The target was a FIST C-domain-containing protein from Bacteroidota.

Target sequence: MKAKSIKANSIAEFKTGLEQSMADGYQPTLAFVFISVAQDRNAVSELLDAKGISIFGATSCGEFTDGDIGKGSIAVLLLDIKKSDFTILVEKYEKNSLAAITSAMGTKALEAFKNPSIIISYSQKIPEGLIEAETIIRQLEKIVGKNASIWGGAAGDDARFTQTFVFTNNQSEGTGIMMLVLNADKIIVKGLAASGWKAIGTEKTITKSNGQWILTIDDQPALEVVLKYLGLQLTKEEAETFNPASTVFSLLRSEGEPVLRSSAVFSWDNKSILMNGQVEKGDKIRFTLPPDFEVVETVSKDAERIMKTEIPEADALVMFSCMGRLGAFGPLIGEEIEGIKKNFNAPMAGFFCYGEFGKATGGSNEFHNMTCCWLALKEK

Starting minibinder sequence: MTEKEEAELFIIEQSKKRIEQNEYLKELLKDEPNEEALEEVNEQLKKYYKLVESYEKAQEKKD

This is the structural model for those sequences.
Amino acid sequence: MKAKSIKANSIAEFKTGLEQSMADGYQPTLAFVFISVAQDRNAVSELLDAKGISIFGATSCGEFTDGDIGKGSIAVLLLDIKKSDFTILVEKYEKNSLAAITSAMGTKALEAFKNPSIIISYSQKIPEGLIEAETIIRQLEKIVGKNASIWGGAAGDDARFTQTFVFTNNQSEGTGIMMLVLNADKIIVKGLAASGWKAIGTEKTITKSNGQWILTIDDQPALEVVLKYLGLQLTKEEAETFNPASTVFSLLRSEGEPVLRSSAVFSWDNKSILMNGQVEKGDKIRFTLPPDFEVVETVSKDAERIMKTEIPEADALVMFSCMGRLGAFGPLIGEEIEGIKKNFNAPMAGFFCYGEFGKATGGSNEFHNMTCCWLALKEK
Amino acid sequence: MTEKEEAELFIIEQSKKRIEQNEYLKELLKDEPNEEALEEVNEQLKKYYKLVESYEKAQEKKD
């Protein structure tokens, strides 16, 4: 397949870029659209729909193509995959129907292709409508099998933390699950969930929880355990401005491999911590160290290994990088993205997301925090 | 300031913060020894100290 990327700062620039991309007779069938909430996604959708191009669209917290990173912009990856080799599913969900809707979408994926590969995004209202992303990945696996290739990233909203969106040609959802379903018999999908945070603390047990809240760790108030680990004694004013997202755990659940979880909220009143994912009583946690700055080289070497051993040639790259990595690496984030891209010589688009799906080395399909989940696509 | 100078300043400021955090964590680990964790903490400290010292020597030469 042939891919082309477009980076635009306005609808007019996007329109020109789309026309230029097709001027040589290129006939794309699919677009990944990663777009700021500040841009008119309806206008972008109309332009693509008028060309018969199917849309996998998500709002972002920063978006990029081929190392061109922007905020408030439009990043698009065009592909000419045969329409018979993909389908796009979009469903609106309600909190108590997530498992049932996800299972139905998995069934539709199997109806479309015997061997599906799935790329996911979802949207949510924040904070009152936080999705349980683990439910999505676990329900999909029950239907499509644990060996199915599952990748993706949650929509963002430029760090406004209010409302995100997923969209296709004639449908935009603020509480939606979207899946690009690929025929794995025709399209190779390979990638890696790359992190760098290392578990270093002693293993501790979550002794009381409520949904995504950790209430107690080893029978102590959760926030007190965290503050002791951080060596912090905060004034009231300091506590009000403290960013909990810098606190990252390795979480071991009853099933699956350890995953990273970042903190969303510290509750000072009852000394509890809201996590960016589900937690349960009996889960094990360890404190982590952020990677040193050699992580850029490590991520690049891991991408080279995937290229050499799993997918020697790629037609396109898609990257779902956690917004937390942008915060942790600052201006180095571009070097990381380029370090992955340089191994494949293929057009690329990606965005900074609010949580991501992928596989670590030797791992299973998981929902991650603080991770770059990137993938390479190749038409057989 | 150039993008390269911004990246260098970010690395140095973060390295200083991580030195403080890792020195504290090293002391905390004395209460519950974990040889793998202590090795990682010490390895990171060596890298961060080297970065900060190299940067400060380079700034003295420019002065």

All structures and binding effects here are model predictions, and experiments might show otherwise.

## Step 1: Positions 10, 18 and 41

Three binder swaps came together: phenylalanine 10 to valine, arginine 18 to tyrosine and valine 41 to phenylalanine. With these present, the predicted hold on the target loosened greatly, and the starting design remained the parent.

On the binder's first helix, Phe10 had covered target Phe329, Gly330 and Pro331, while Arg18 had lain against target Pro290 and Phe293 and hydrogen-bonded to the Pro291 backbone. Val41, on the second helix, had only grazed target Leu289. The variant could not be placed reliably, so its contacts were unknown and no single swap could be blamed.

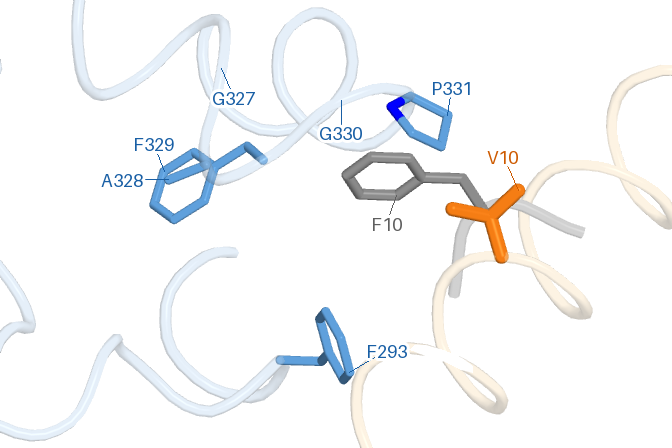
Phenylalanine 10 to valine near target Phe329, Gly330 and Pro331, with the old side chain gray, the new one orange and target residues blue. Only one of the repeated predictions is pictured each time, with dashes for its possible hydrogen bonds; the text follows the consensus of the predictions, so the two can differ.

## Step 2: Positions 10, 14 and 40

The binder swaps were phenylalanine 10 to tryptophan, glutamine 14 to glutamate and glutamate 40 to tyrosine. Their predicted consequence was strengthened binding, and this design became the parent.

Trp10 kept the old contacts and also reached target Phe293, which Glu14 touched as glutamine had. Tyr40 still met target Lys198 and Ile200 and added Leu289, while binder Glu36 took over the salt bridge to Lys198. Binder Arg18 gained a hydrogen bond to the target's Ala328 backbone. The larger rings plausibly buried more nonpolar surface, though no swap was tested alone.

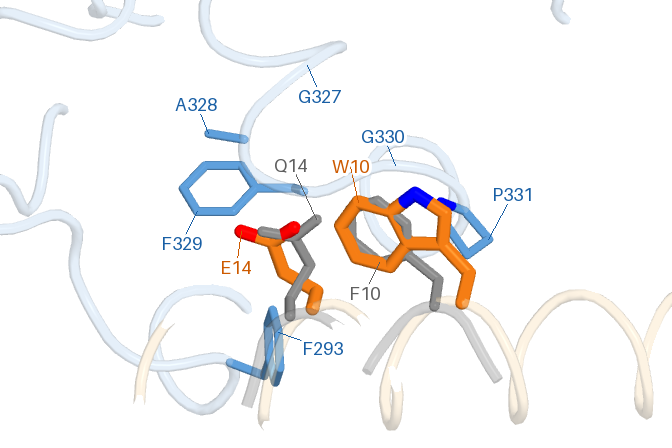
Phenylalanine 10 to tryptophan and glutamine 14 to glutamate, with target Phe293 and Gly327 through Pro331.

## Step 3: Positions 10, 22 and 24

Next, the binder's first helix received tryptophan 10 to phenylalanine, asparagine 22 to serine and tyrosine 24 to leucine. The expected effect on affinity was detrimental, so the parent stayed.

Phe10 picked up target Ala328 but lost Phe293. Leu24 touched target Tyr229 and Gly231, giving up Leu230 and a hydrogen bond to the Lys228 backbone. Ser22, like asparagine, only brushed target Leu289. Reduced aromatic surface at position 10, 24 or both may have caused the loss.

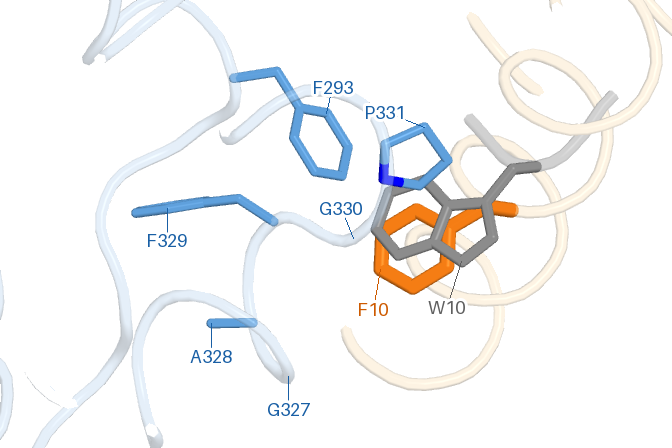
Tryptophan 10 to phenylalanine, with target Phe293 and Ala328 through Pro331.

## Step 4: Position 28

With binder leucine 28 changed to tryptophan, the modelled hold on the target stayed about the same. The parent was kept.

Leu28, late in the first helix, had rested on target Tyr229. Tryptophan added target Lys228, but binder Leu25 lost target Ile200. The site apparently had room for a large ring without rewarding it.

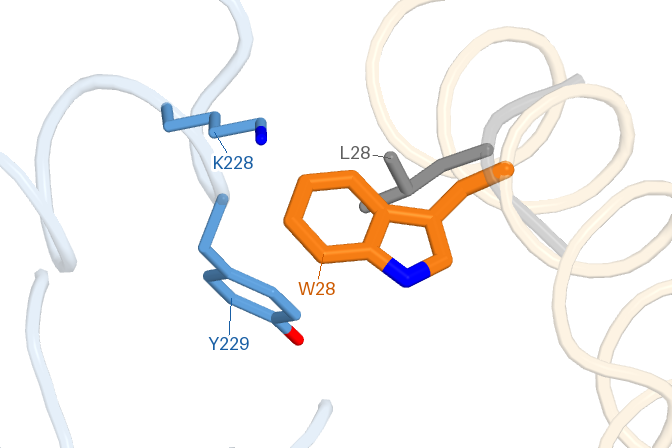
Leucine 28 to tryptophan beside target Lys228 and Tyr229.

## Step 5: Positions 10, 11 and 44

This step combined binder tryptophan 10 to leucine, isoleucine 11 to phenylalanine and glutamine 44 to phenylalanine. The computed consequence was greatly weakened binding, and the swaps were discarded.

Leu10 made no lasting target contact. Phe11 kept target Leu332 but traded Phe293 for Pro331. On the second helix, Phe44 still touched target Asp292 but could not make glutamine's hydrogen bonds to its side chain and backbone. Binder Glu14 and Arg18 also left target Phe293. Contacts gained elsewhere seemingly could not offset these losses.

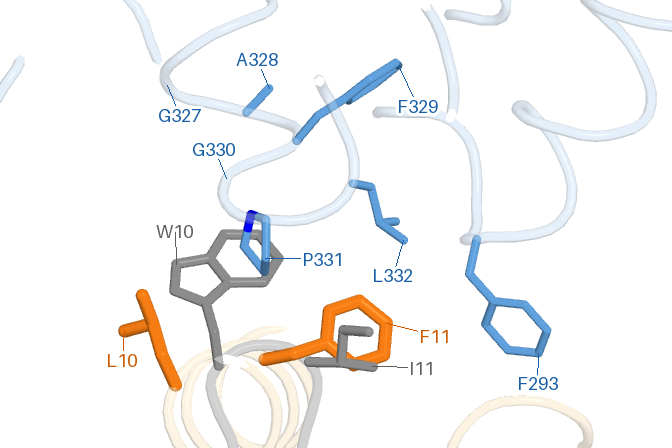
Tryptophan 10 to leucine and isoleucine 11 to phenylalanine, with target Phe293, Phe329, Pro331 and Leu332.

## Step 6: Position 18

The only swap was binder arginine 18 to glutamate. Its predicted effect on affinity was severely detrimental, and the parent stood.

Arginine had lain along target Pro290 and Phe293 and hydrogen-bonded to the backbones of Pro291 and Ala328. Glutamate hardly reached Pro290. Backbone carbonyls accept hydrogen bonds, which arginine can donate and a charged glutamate cannot, so the site probably needed both arginine's reach and its donors.

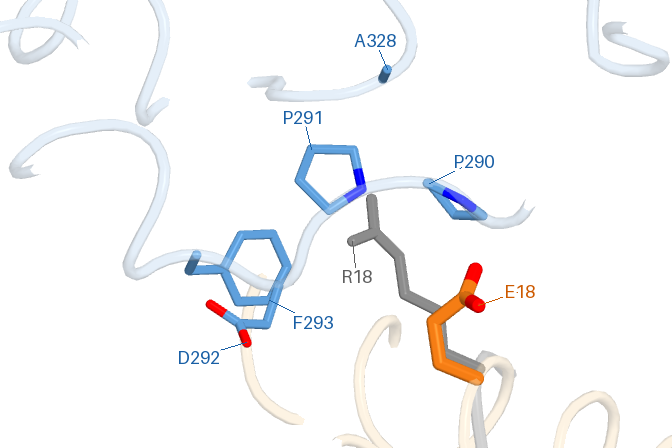
Arginine 18 to glutamate, with target Pro290, Pro291, Phe293 and Ala328.

## Step 7: Positions 15, 25 and 44

The binder took serine 15 to tyrosine, leucine 25 to tyrosine and glutamine 44 to histidine. With all three present, its computed grip slackened sharply, leaving the parent in place.

Tyr15 made fuller contact with target Phe293 than serine had. Tyr25 kept target Ile200 and Tyr229 and hydrogen-bonded to the Ile200 backbone, but lost Leu289. His44 gave up the hydrogen bonds to target Asp292, and binder Arg18 lost its bond to target Ala328. Those polar losses may have outweighed the added aromatic contact.

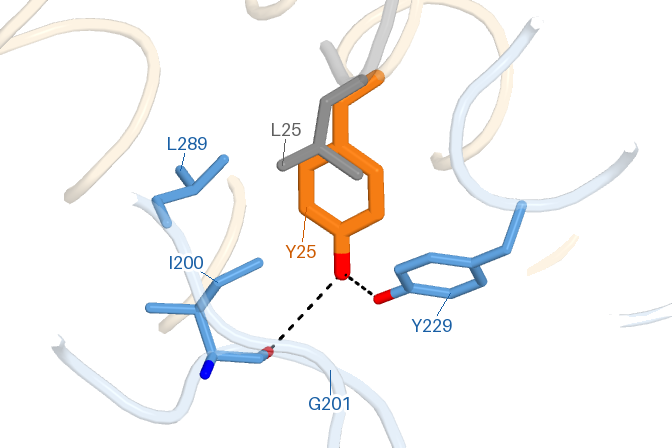
Leucine 25 to tyrosine among target Ile200, Tyr229 and Leu289.

## Step 8: Position 51

The predicted consequence of binder leucine 51 to serine was essentially preserved binding. The parent did not change.

Leu51, on the second helix, had touched target Phe293, whereas the small, polar serine made no persistent contact. Binder Gln21 meanwhile gained a hydrogen bond to the target's Tyr229 backbone. Either this compensated, or the leucine had contributed little.

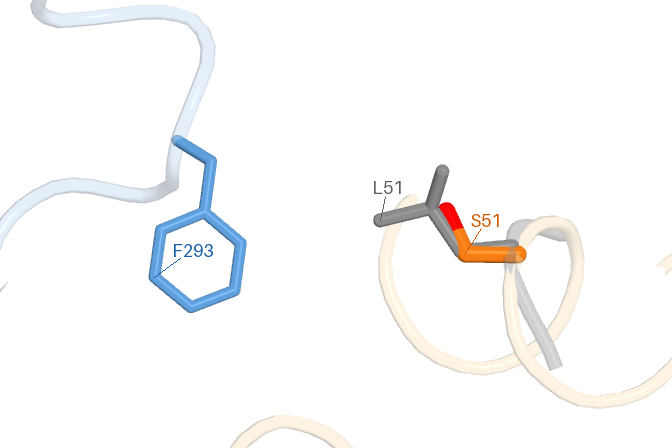
Leucine 51 to serine near target Phe293.

## Step 9: Positions 36, 40 and 47

The binder's second helix received glutamate 36 to aspartate, tyrosine 40 to alanine and lysine 47 to leucine. Little effect on affinity was expected from the model, and the parent was retained.

Asp36 lost the salt bridge to target Lys198, and Ala40 only skimmed Lys198 and Leu289. Leu47 touched target Asp292 but lacked lysine's salt bridges to Asp292 and Glu294. Binder Val41 and Gln44 now met target Leu289, and Gln44 shifted its backbone hydrogen bond from target Asp292 to Pro290. Repacking may have compensated, and salt bridges often add little when exposed to water.

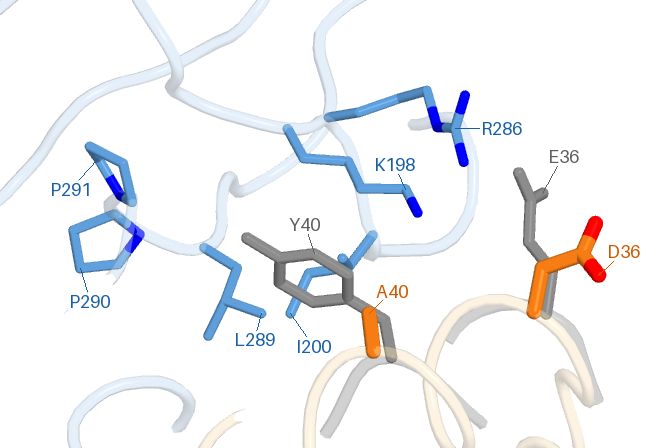
Tyrosine 40 to alanine and glutamate 36 to aspartate, with target Lys198, Ile200 and Leu289.

## Step 10: Position 32

When binder glutamate 32 became isoleucine, the predicted hold remained much as before, so the parent stayed.

Glu32, in the loop between the helices, had hydrogen-bonded to target Thr202. Isoleucine's nonpolar side chain could not, and made only glancing contact. That bond was probably dispensable.

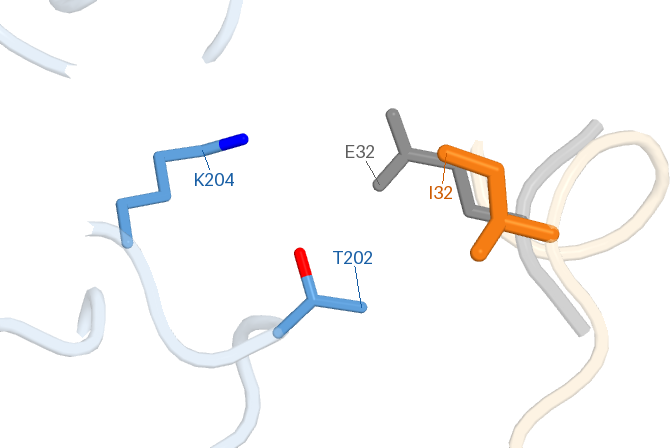
Glutamate 32 to isoleucine near target Thr202 and Lys204.

## Step 11: Positions 15, 18 and 34

The binder swaps were serine 15 to glutamine, arginine 18 to methionine and asparagine 34 to histidine. The modelled consequence was much weaker binding, and none was carried forward.

Gln15 reached target Phe293 more fully, while His34, in the loop, remained marginal near target Arg286. Met18 kept target Pro290 but lost Phe293 and both backbone hydrogen bonds. Binder Gln44 and Lys47 also lost contacts around target Asp292. Given step 6, removing arginine was the likeliest cause, since methionine offered length but no donors.

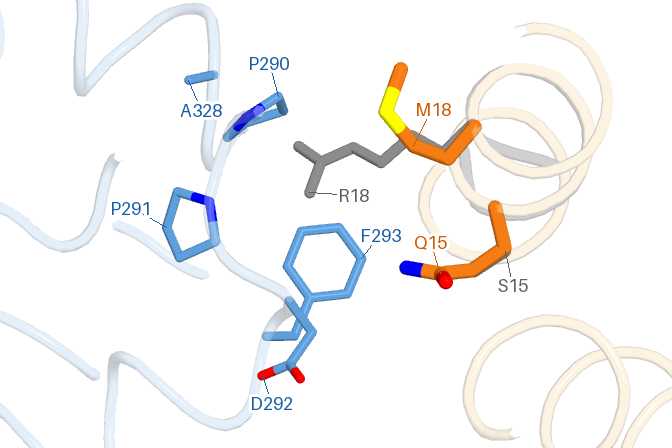
Arginine 18 to methionine and serine 15 to glutamine, with target Pro290, Pro291, Phe293 and Ala328.

## Step 12: Position 21

For binder glutamine 21 to histidine, the predicted effect on affinity was beneficial. This design became the parent.

Gln21, on the first helix, had made no stable target contact. Histidine hydrogen-bonded to the target's Tyr229 backbone and nestled against Leu230 and Phe287. Binder Leu28 gained target Lys228, while Tyr24 and Leu25 lost target Leu230 and Ile200, respectively. A compact ring with a donor apparently suited a nonpolar site edged by backbone.

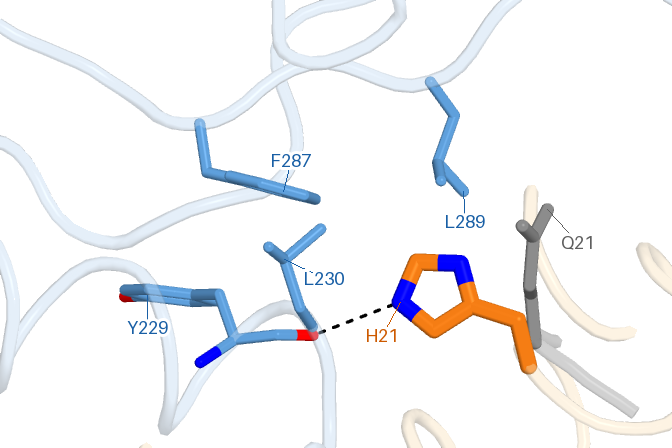
Glutamine 21 to histidine among target Tyr229, Leu230 and Phe287.

## Step 13: Position 24

With binder tyrosine 24 changed to phenylalanine, the computed hold was roughly unchanged, and the parent was kept.

Removing the hydroxyl cost the hydrogen bond to the target's Lys228 backbone, but the ring lay against Lys228 and Gly231. This suggested that the bond mattered little, and that the loss in step 3 arose from the missing ring or the other swaps.

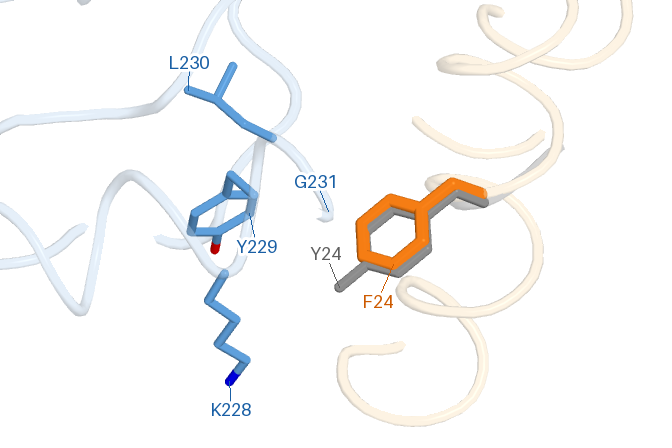
Tyrosine 24 to phenylalanine, with target Lys228 through Gly231.

## What the target wanted

The best design came from step 12. It carried Trp10, Glu14, His21 and Tyr40, and was predicted to bind far better than the starting design.

Final sequence: MTEKEEAELWIIEESKKRIEHNEYLKELLKDEPNEEALEYVNEQLKKYYKLVESYEKAQEKKD

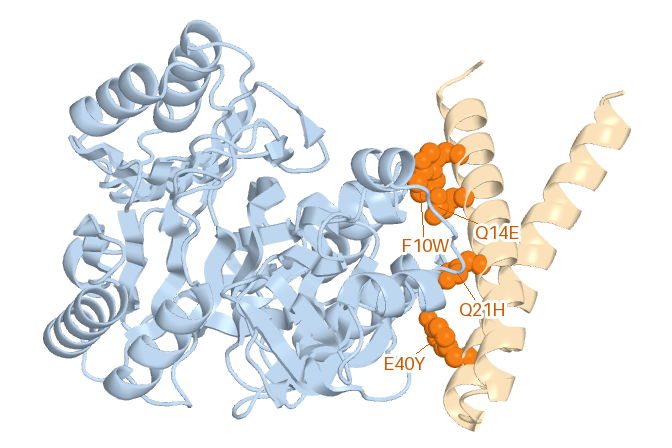
The final complex, with the target pale blue, the binder pale orange and side chains that differ from the start as orange spheres.

The predictions favored arginine at binder position 18, donating hydrogen bonds to the target's Pro291 and Ala328 backbones, and histidine at 21, against target Tyr229, Leu230 and Phe287. Single swaps supported both choices. Combined swaps pointed, less certainly, to tryptophan at binder position 10, spanning target Phe293 and Phe329 through Pro331, and to glutamine at 44, hydrogen-bonding near target Asp292. Binder Ile11, Leu25 and Tyr48 supplied nonpolar contact around these sites, though their individual worth was not tested.

Binder positions 28, 32 and 51 tolerated the swaps tried, as did 36, 40 and 47 together, and position 24 accepted either tyrosine or phenylalanine. The predictions argued most clearly against replacing Arg18, and more tentatively against shrinking Trp10 or putting a ring in place of Gln44.